Mutations in an antibody Fv directed at the S4 domain of tyrosine--tRNA ligase

The target was the S4 RNA-binding domain of Staphylococcus aureus tyrosine--tRNA ligase: TNIVEVLIETGISPSKRQAREDVNNGAIYINGERQQDVNYALAPEDKIDGEFTIIRRGKKKYFMVNYQ

The starting Fv, numbered sequentially along each chain, was: VH: EVQLVESGGGLVQPGGSLRLSCAASGFTIGGYSMNWVRQAPGKGLEWVGEILSKRRGETTHYAESVKGRFTISRDDSKNSLYLQMNSLKTEDTAVYYCARLPGGLPPWLHKKLTEAPWGQGTTVTVSS VL: DIVMTQTPLSLSVTPGQPASISCKSSQSLVDPYGVTFLNWVLQKPGQSPQRLIYEASYRSSGVPDRFSGSGSGTDFTLKISRVEAEDVGVYYCMQSYDLPTFGQGTKLEIK

Structure prediction before any mutation:
């Protein structure tokens, strides 16, 4: 699943343009590591205990992607 | 439990080489940037270098004091980090730690995400 | 390289009394989204380093609430509200805004 689509589906970013900009600007962290590739697709390695991924935008916005 | 264990330290003459290893357990290093930090006898901590995750190109960065002499590599299939040290100098004498130095996350998130483990260290002595 | 300067380099504290350690960076550690890349690390005698504080003010898991971090930009402070015997060791600030660098360390001893 592409990171831009995830950012829109979770509501972290209001549009694809904003999502790409957030990624390019280094505002997006996946499990605590900055991600700046707008073409990044979430991989099995992004699942903590096979169950969830934490996405952060900046200092205060955290979202959990639950794969149940 | 999350753990990092260094090995490969020893006594070596100036100009010699050593290869250090760091084995991780309790987490998979593949998603993380990994670091080497050293501490000379009686001195403070000095960052040596890093290697980024595969998804970030496995790019390496080094402190100026070791650039050109040290090489960091990783083998994610073995959950291991390596430090190849060439052209060793007496000032490279130190305890060498591998560490995960993650970006900050609030403590109410999953424990694995907020841990910043350090190994127990392996001692390198460069002396004639 | 970002230079990290700690003061004091050594302090001796009576148990139960507060302690304060200052760390200054040669440039701002805050990114455009407000994330502060400042950490505090403790190395107890004979032990490996362990992280106490990240993002200037968040305590790592298991760190007692008597430890608090504050500051912004280039000026940061670690405070221990009531020093206990197990708090002895060397405290380092470390930045991860760019290639990581450490302060010189502050040795905390019990008087």
């Amino acid at each position: 699943t592409n990171i831009v689509e995830v950012l829109i589906e979770t509501g972290i970013s209001p549009s694809k343009r904003q999502a790409r900009e957030d990624v390019n600007n280094g505002a997006i962290y996946i499990n605590g590591e900055r991600q700046q590739d707008v073409n990044y697709a979430l991989a099995p390695e992004d699942k903590i205990d096979g169950e969830f991924t934490i996405i952060r935008r900046g200092k205060k916005k955290y979202f959990m992607v639950n794969y149940q | 439990e999350v753990q990092l264990v260094e090995s490969g330290g020893g006594l070596v003459q100036p100009g010699g080489s050593l290869r250090l290893s760091c084995a991780a357990s309790g987490f998979t290093i593949g998603g993380y940037s990994m670091n080497w930090v050293r501490q000379a006898p009686g001195k403070g901590l000095e960052w040596v270098g890093e290697i980024l995750s595969k998804r970030r190109g496995e790019t390496t960065h080094y402190a100026e004091s070791v650039k050109g002499r040290f090489t960091i590599s990783r083998d994610d299939s073995k959950n291991s980090l390596y430090l190849q040290m060439n052209s060793l100098k007496t000032e490279d004498t130190a305890v060498y730690y591998c560490a995960r130095l993650p970006g900050g996350l609030p403590p109410w998130l999953h424990k694995k995400l907020t841990e910043a483990p350090w190994g127990q260290g392996t001692t390198v002595t460069v002396s004639s | 390289d970002i230079v990290m300067t700690q003061t004091p380099l050594s302090l001796s504290v009576t148990p139960g009394q507060p302690a304060s350690i200052s760390c200054k960076s040669s440039q701002s550690l805050v990114d455009p989204y407000g994330v502060t890349f400042l950490n505090w690390v403790l190395q107890k005698p004979g032990q490996s380093p362990q992280r106490l504080i990240y993002e200037a003010s968040y305590r790592s898991s298991g760190v007692p609430d008597r430890f608090s971090g504050s500051g912004s930009g280039t000026d940061f402070t670690l405070k221990i509200s009531r020093v206990e015997a197990e708090d002895v060791g060397v405290y380092y600030c470390m930045q991860s805004y760019d290639l990581p660098t450490f302060g010189q360390g502050t040795k905390l001893e019990i008087k």

Every structure and binding outcome described here was predicted by computation, and none was measured.

The first variant made P106F and W108F in VH CDR-H3, where both original residues rested against target Y62. Predicted binding was about unchanged, and the starting design remained the running best. The complex could not be modelled reliably, so what the phenylalanines touched was unknown.

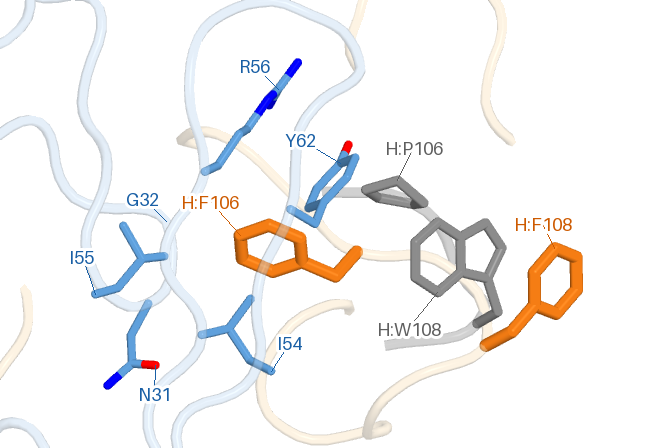
VH P106F and W108F with target I54, R56 and Y62, with old side chains in gray, new ones in orange and target residues in blue. The close-ups each come from a single predicted structure, whose polar contacts are dashed; the discussion ignores those that don't recur across predictions.

The second variant combined VH S53A in CDR-H2 with VH G104L in CDR-H3. S53 had no consistent contact, and G104 hydrogen-bonded through its backbone to target R56. This design was predicted to bind more tightly and became the running best. L104 kept that bond, packed against target Y29, G32 and R56, and added a backbone-to-backbone hydrogen bond with G32. A53 only grazed target E33, while VH L113 lost its packing on target N31 and I54. The leucine probably helped by covering surface that glycine left open, although the two mutations were not separated.

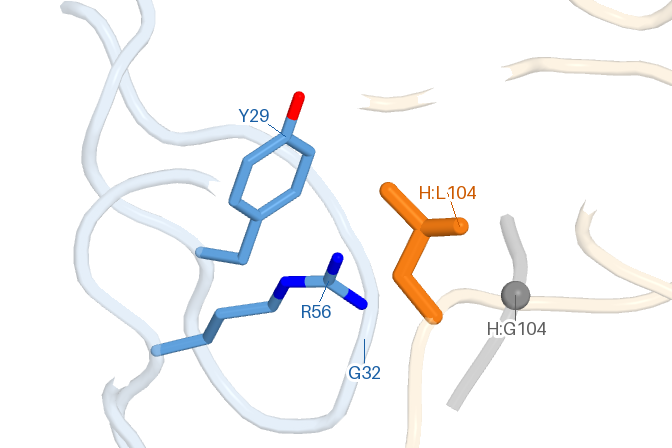
VH G104L with target Y29, G32 and R56.

Next came VH K112V and L113Y in CDR-H3, with VL V35Q in CDR-L1. K112 formed a salt bridge with target D49, L113 lay against target I48 and F52, and V35 against target K59. The predicted effect was negative, and the mutations were dropped. No dependable pose emerged. Removing a charge pair, crowding a hydrophobic contact and making a nonpolar contact polar were all possible causes.

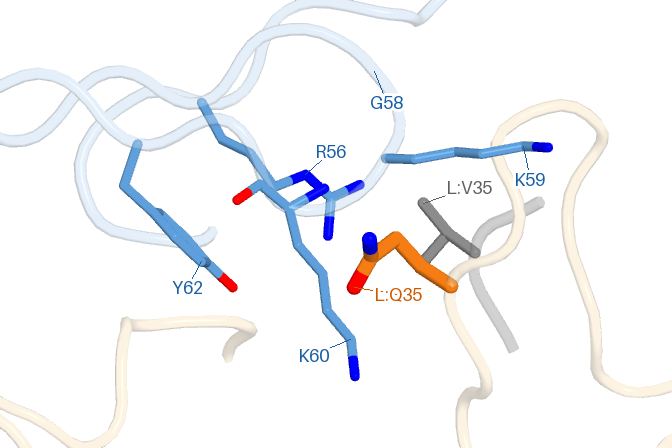
VL V35Q with target R56, G58 and K59.

Another variant joined VH Y32F in CDR-H1, VH L105F in CDR-H3 and VL V35I. Y32 brushed target E33, L105 packed against target N31, G32 and I54, and V35 touched target K59. Tighter binding was predicted, and all three mutations entered the running best. F105 lay against target N31, I48 and I54, and I35 reached target Y29, R56, G58 and K59. F32 made only glancing contacts, and VH L104 stopped packing on target R56. The larger nonpolar side chains plausibly filled the interface better, with the F105 ring spanning two target isoleucines, but no single mutation could be credited.

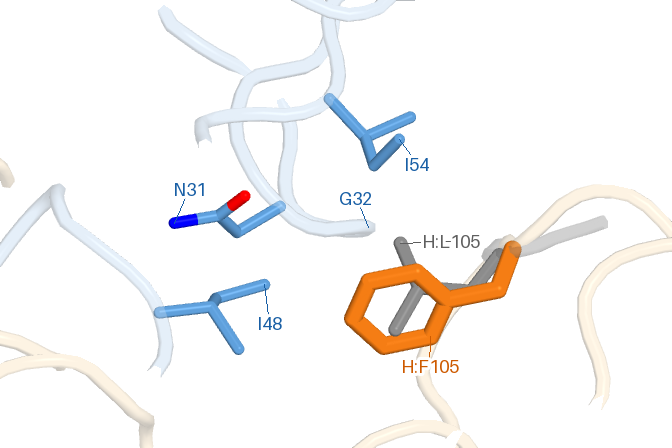
VH L105F with target N31, G32, I48 and I54.

VH S33N, R55F and G103T changed one residue in each heavy-chain CDR. S33 hydrogen-bonded to target E33 through both backbone and side chain, and G103 skimmed target G32. R55 packed against target I30 and Y40, hydrogen-bonded to the I30 backbone and to Q35, and formed a salt bridge with D46. The variant was predicted to bind much more weakly and was set aside. Its placement was too uncertain to show contacts. Disrupted polar bonds, or a branched residue where the loop needed glycine, could have been responsible.

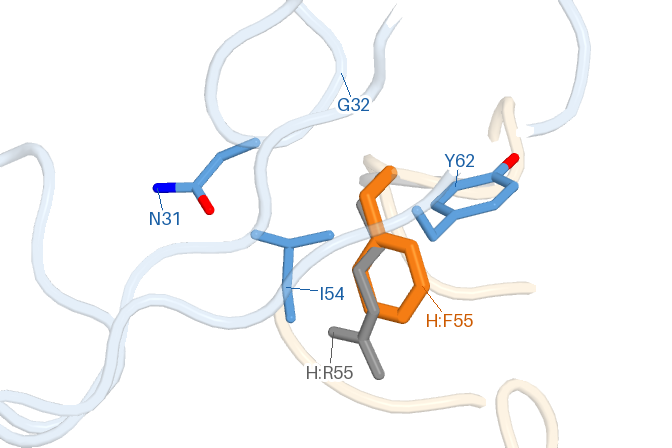
VH R55F, with the old binder laid onto the new pose, near target N31, G32, I54 and Y62.

VH R55S was then paired with VH K111L in CDR-H3. R55 held its contacts with target I30, Q35, Y40 and D46, and K111 leaned on target F52. The predicted effect was neutral, so the running best stood. S55 retained the backbone hydrogen bond to target Q35 and the packing on Y40, and L111 still touched target F52. VH A53 gained packing on target E33. VH L104 regained packing on target R56 but lost its hydrogen bond there and its contacts with G32. The salt bridge to target D46 appeared dispensable, unless other changes offset its loss.

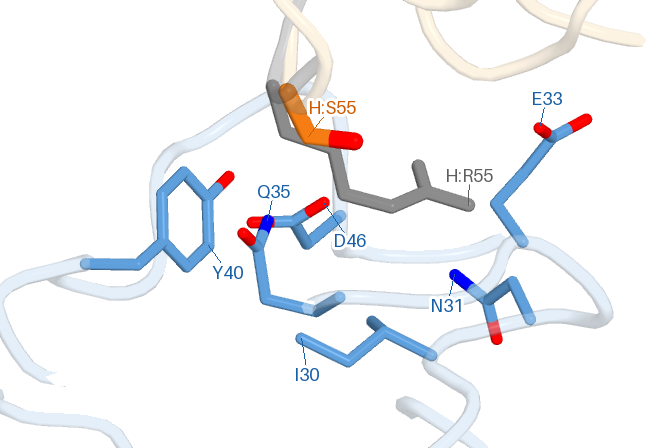
VH R55S with target I30, Q35, Y40 and D46.

The following variant combined VH R55S with VH H110R in CDR-H3, replacing the same arginine and a histidine that had no stable target contact. It was predicted to bind more tightly, and both mutations were carried forward. S55 again held target Q35 and Y40, and VH A53 and R56 gained packing on target E33, while VH L104 lost its backbone bond with target G32. R110 found no steady partner, so the contacts did not fully explain the gain. Comparison with the previous variant pointed tentatively to R110, whose charge might have suited the acidic surface around target D49 and E51.

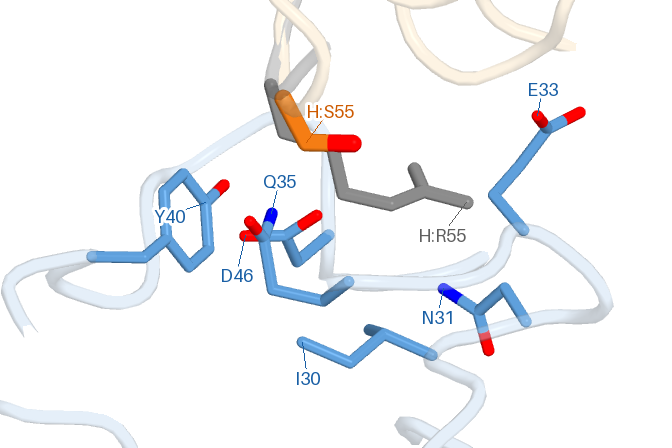
VH R55S with target E33, Q35, Y40 and D46.

VH G30R and G31M replaced adjacent glycines in CDR-H1. G30 had no lasting contact, and G31 lightly touched target E33 and E45. The predicted effect was strongly negative, and neither was kept. R30 formed a salt bridge with target E45, and M31 packed against target N31 and I48. However, VH K54 lost its packing on target E45, and VH F105 left target I48 while gaining contacts with G32 and Y62. The new side chains seemed to compete for surface already occupied, and losing both glycines may also have strained the loop.

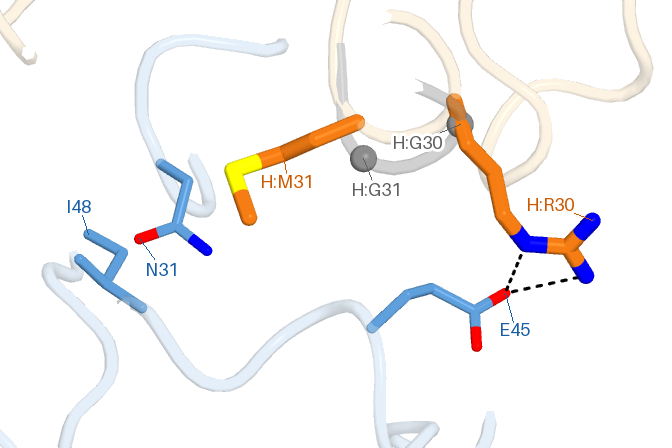
VH G30R and G31M with target N31, E45 and I48.

VH G31M was next tried with VH T114V in CDR-H3 and VL P100I in CDR-L3. Of the old residues, only G31 made even faint steady contact, at target E33 and E45. Predicted binding stayed about level, leaving the running best in place. M31 packed against target I48 without displacing VH F105. VH R110 gained salt bridges with target D49 and E51, and VH L104 recovered its bond with target G32, while VH K54, W108 and K111 lost packing. These gains and losses may have cancelled out.

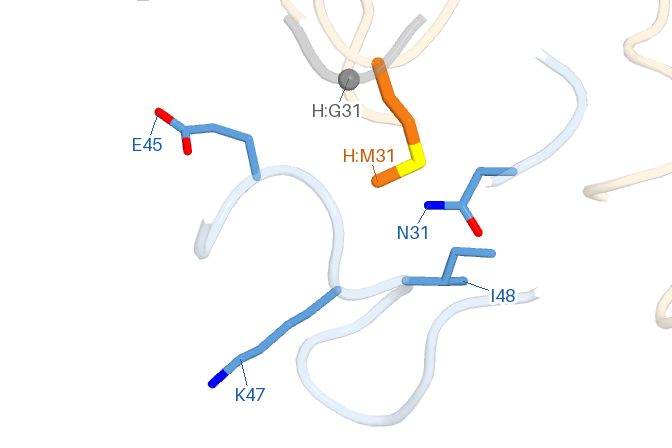
VH G31M with target N31, E45, K47 and I48.

A further variant put VH G31M together with VL P32D in CDR-L1. The glycine grazed target E33 and E45, and the proline had no regular contact. Weaker binding was predicted, and the pair was discarded. M31 lay against target N31 and I48, VH F105 lost target I48, and VH K54 and W108 lost packing, although VH R110 again paired with target D49 and E51. VL D32 found no partner. Displacement of F105 was one possible cause, and a CDR-L1 loop loosened by losing its proline was another.

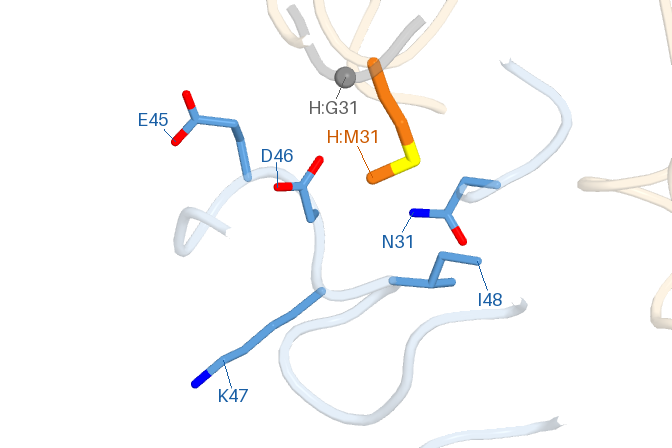
VH G31M with target N31, E45, D46 and I48.

VH S55R, L104G and F105G were tried together. S55 contacted target Q35 and Y40, L104 held target Y29 and R56, and F105 covered target N31, I48 and I54. This variant was predicted to bind more weakly and was not adopted. R55 recovered its contacts with target I30 and D46, but VH A53 and R56 lost their packing on target E33. The two glycines scarcely reached the target. Stripping hydrophobic side chains from CDR-H3 was a likely cost, though it could not be separated from the change in CDR-H2.

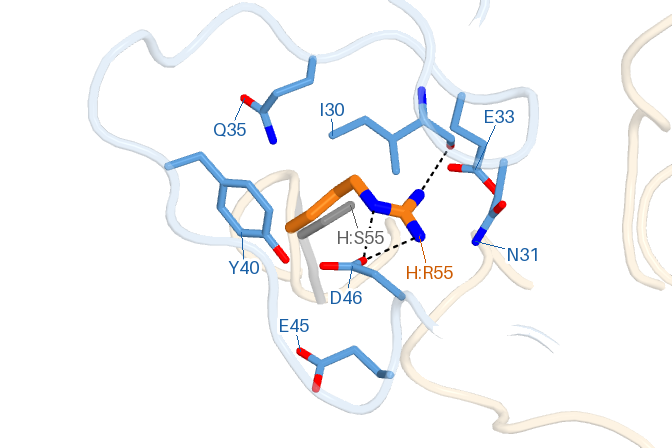
VH S55R with target I30, E33, Q35, Y40 and D46.

VH G31M was also paired with VH L109F in CDR-H3. G31 skimmed target E33 and E45, and L109 sat against target F52 and I54. Much weaker binding was predicted, and the running best was retained. F109 kept the leucine's partners and added target M64, while M31 packed against target N31 and I48. VH F105 again lost target I48, and VH W108 lost target Y62. Since G31M had been tolerated in one combination, the bulkier ring may have contributed by shifting its neighbours in CDR-H3.

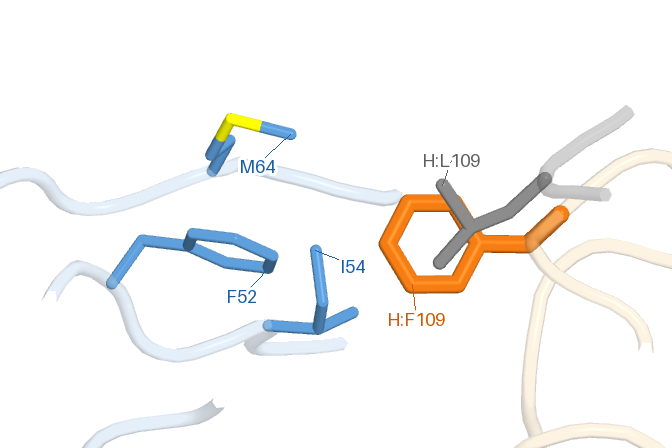
VH L109F with target F52, I54 and M64.

The next mutations were VH P106R and, in CDR-L1, VL G34D. P106 packed against target I54 and Y62, and G34 just reached target K59. Their predicted effect was strongly negative, and both were dropped. The model settled on no reliable arrangement. A long, charged arginine was plausibly a poor substitute for a compact ring on a hydrophobic patch, and the aspartate may have distorted its own loop.

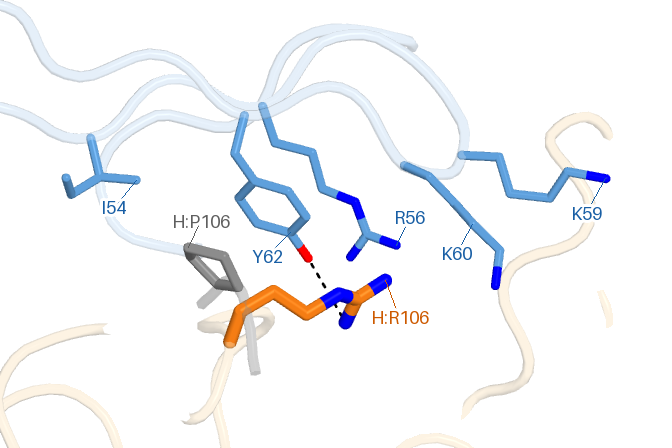
VH P106R with target I54, R56, K59 and Y62.

VH R56D in CDR-H2 was combined with VH L104G. The binder's R56 packed against target E33, formed a salt bridge with it and hydrogen-bonded to the target R34 backbone. L104 touched target Y29 and bonded to the target's own R56. The design was predicted to bind far more weakly and was set aside. New contacts could not be assigned with confidence. An aspartate would be expected to repel target E33, and glycine offered no side chain to cover Y29.

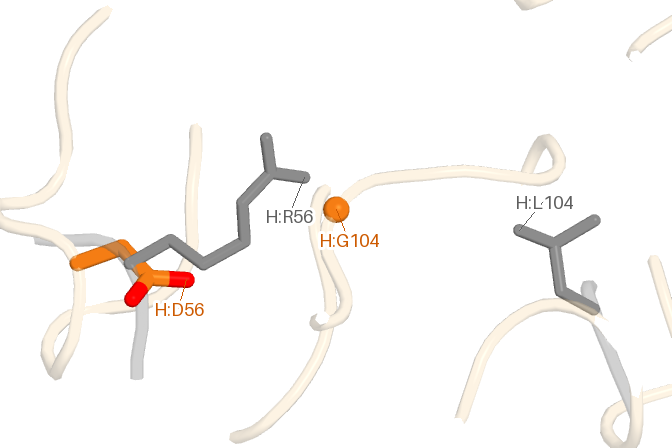
VH R56D and L104G, with the old binder laid onto the new pose and no target residue near enough to be drawn.

VH P106W came with VL E55N in CDR-L2. The proline rested on target I54 and Y62, and the glutamate formed a salt bridge with target R56. A large negative effect was predicted, so neither mutation was kept. Without a trustworthy pose, the cause remained open. Tryptophan may have been too large for the proline's site, and neutral asparagine could not preserve the charge pair.

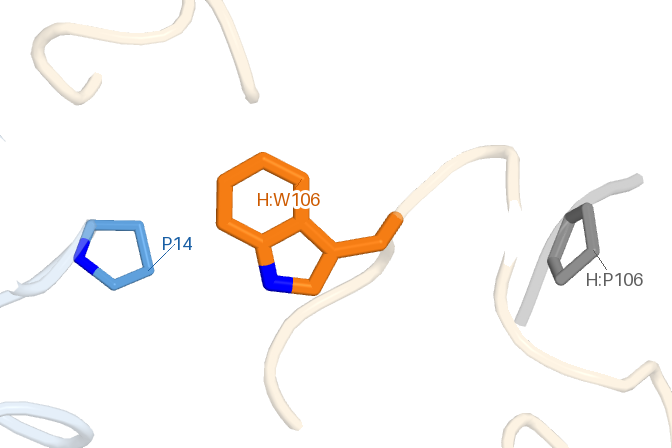
VH P106W, with the old binder laid onto the new pose, near target P14.

Another variant made VH S55M and L104V. The serine contacted target Q35 and Y40, and the leucine target Y29 and R56. It was predicted to bind much more weakly, and the running best stood. M55 kept the serine's contacts and added target I30 and E33, while V104 packed against target Y29 and R56 without the backbone hydrogen bond. VH R56 lost its packing on target E33 and its bond to R34, and VH F105 lost target I48. Methionine may have crowded the adjacent arginine, and the β-branched valine may have altered the CDR-H3 backbone.

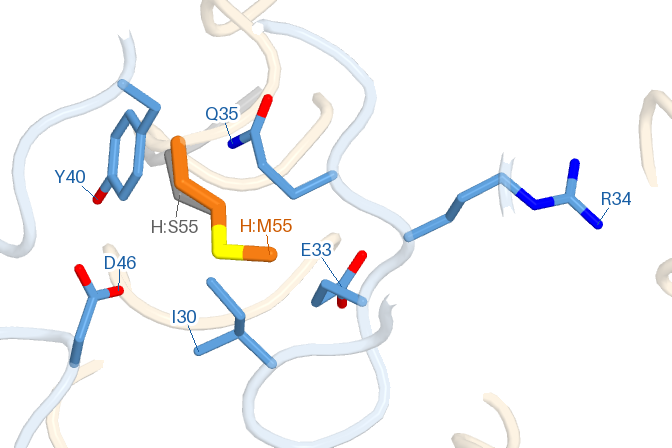
VH S55M with target I30, E33, R34, Q35 and Y40.

VH F32Y and S55R restored two starting residues. F32 lightly touched target N31 and E33, and S55 contacted target Q35 and Y40. The predicted effect was strongly negative, and the reversions were not kept. Y32 made only marginal contacts, and R55 regained target I30 and D46. VH A53 and R56 lost packing on target E33, VH R56 lost its bond to target R34, and VH E1 approached the like-charged target D49. Those shifts may have hurt, but they did not explain the size of the drop, since S55R had cost less alongside L104G and F105G.

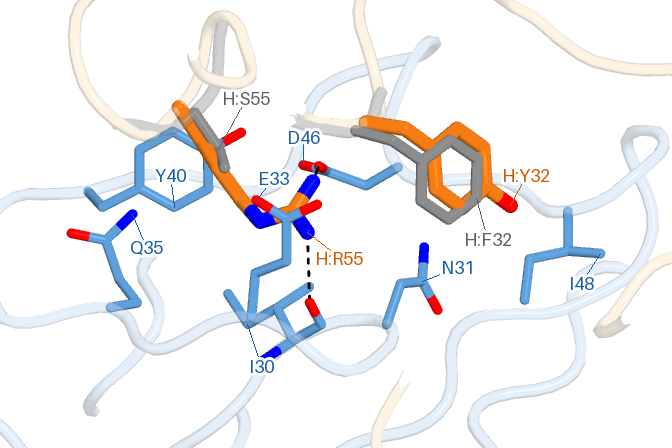
VH F32Y and S55R with target I30, N31, E33, Y40, D46 and I48.

The best design overall came from the seventh variant and carried VH Y32F, S53A, R55S, G104L, L105F and H110R, with VL V35I. It was predicted to bind much more tightly than the starting design, and its interface was modelled with moderate confidence.

Its sequence was: VH: EVQLVESGGGLVQPGGSLRLSCAASGFTIGGFSMNWVRQAPGKGLEWVGEILAKSRGETTHYAESVKGRFTISRDDSKNSLYLQMNSLKTEDTAVYYCARLPGLFPPWLRKKLTEAPWGQGTTVTVSS VL: DIVMTQTPLSLSVTPGQPASISCKSSQSLVDPYGITFLNWVLQKPGQSPQRLIYEASYRSSGVPDRFSGSGSGTDFTLKISRVEAEDVGVYYCMQSYDLPTFGQGTKLEIK

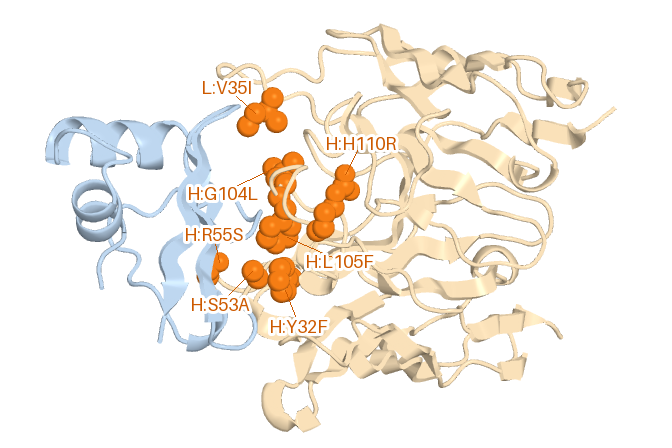
The whole final complex, with the target in pale blue, the binder in pale orange and side chains that differ from the start as orange spheres.

Taken together, the predictions favored a hydrophobic CDR-H3 fitted closely to the target's strands. VH L104 covered target Y29 and hydrogen-bonded through its backbone to target R56, while aromatic VH F105 spanned target N31, I48 and I54. VH P106, W108 and L109 covered the patch formed by target F52, I54 and Y62. Beside them, aliphatic VL I35 lay against target Y29, R56, G58 and K59, and VL Y33 against target N25, A27 and G58.

Around that core, the favored design matched the target's charges: VH R56 with target E33, VH K54 with target E45, VL D31 with target R34 and VL E55 with target R56. It also had small residues at VH 33, 53 and 55, near target E33 and Q35, and an arginine of uncertain role at VH 110.

The predictions disfavored combinations that removed or reversed the charges facing target E33 and R56, shortened VH L104 or F105, put arginine or tryptophan at VH 106, or placed a long side chain back at VH 55. Added bulk at VH 30, 31 or 109 brought no predicted gain, and every variant in which VH F105 was seen to lose target I48 was predicted to bind more weakly. Because the mutations always came in groups, these preferences remained inferences, but they favored covering open surface over adding contacts that displaced existing ones.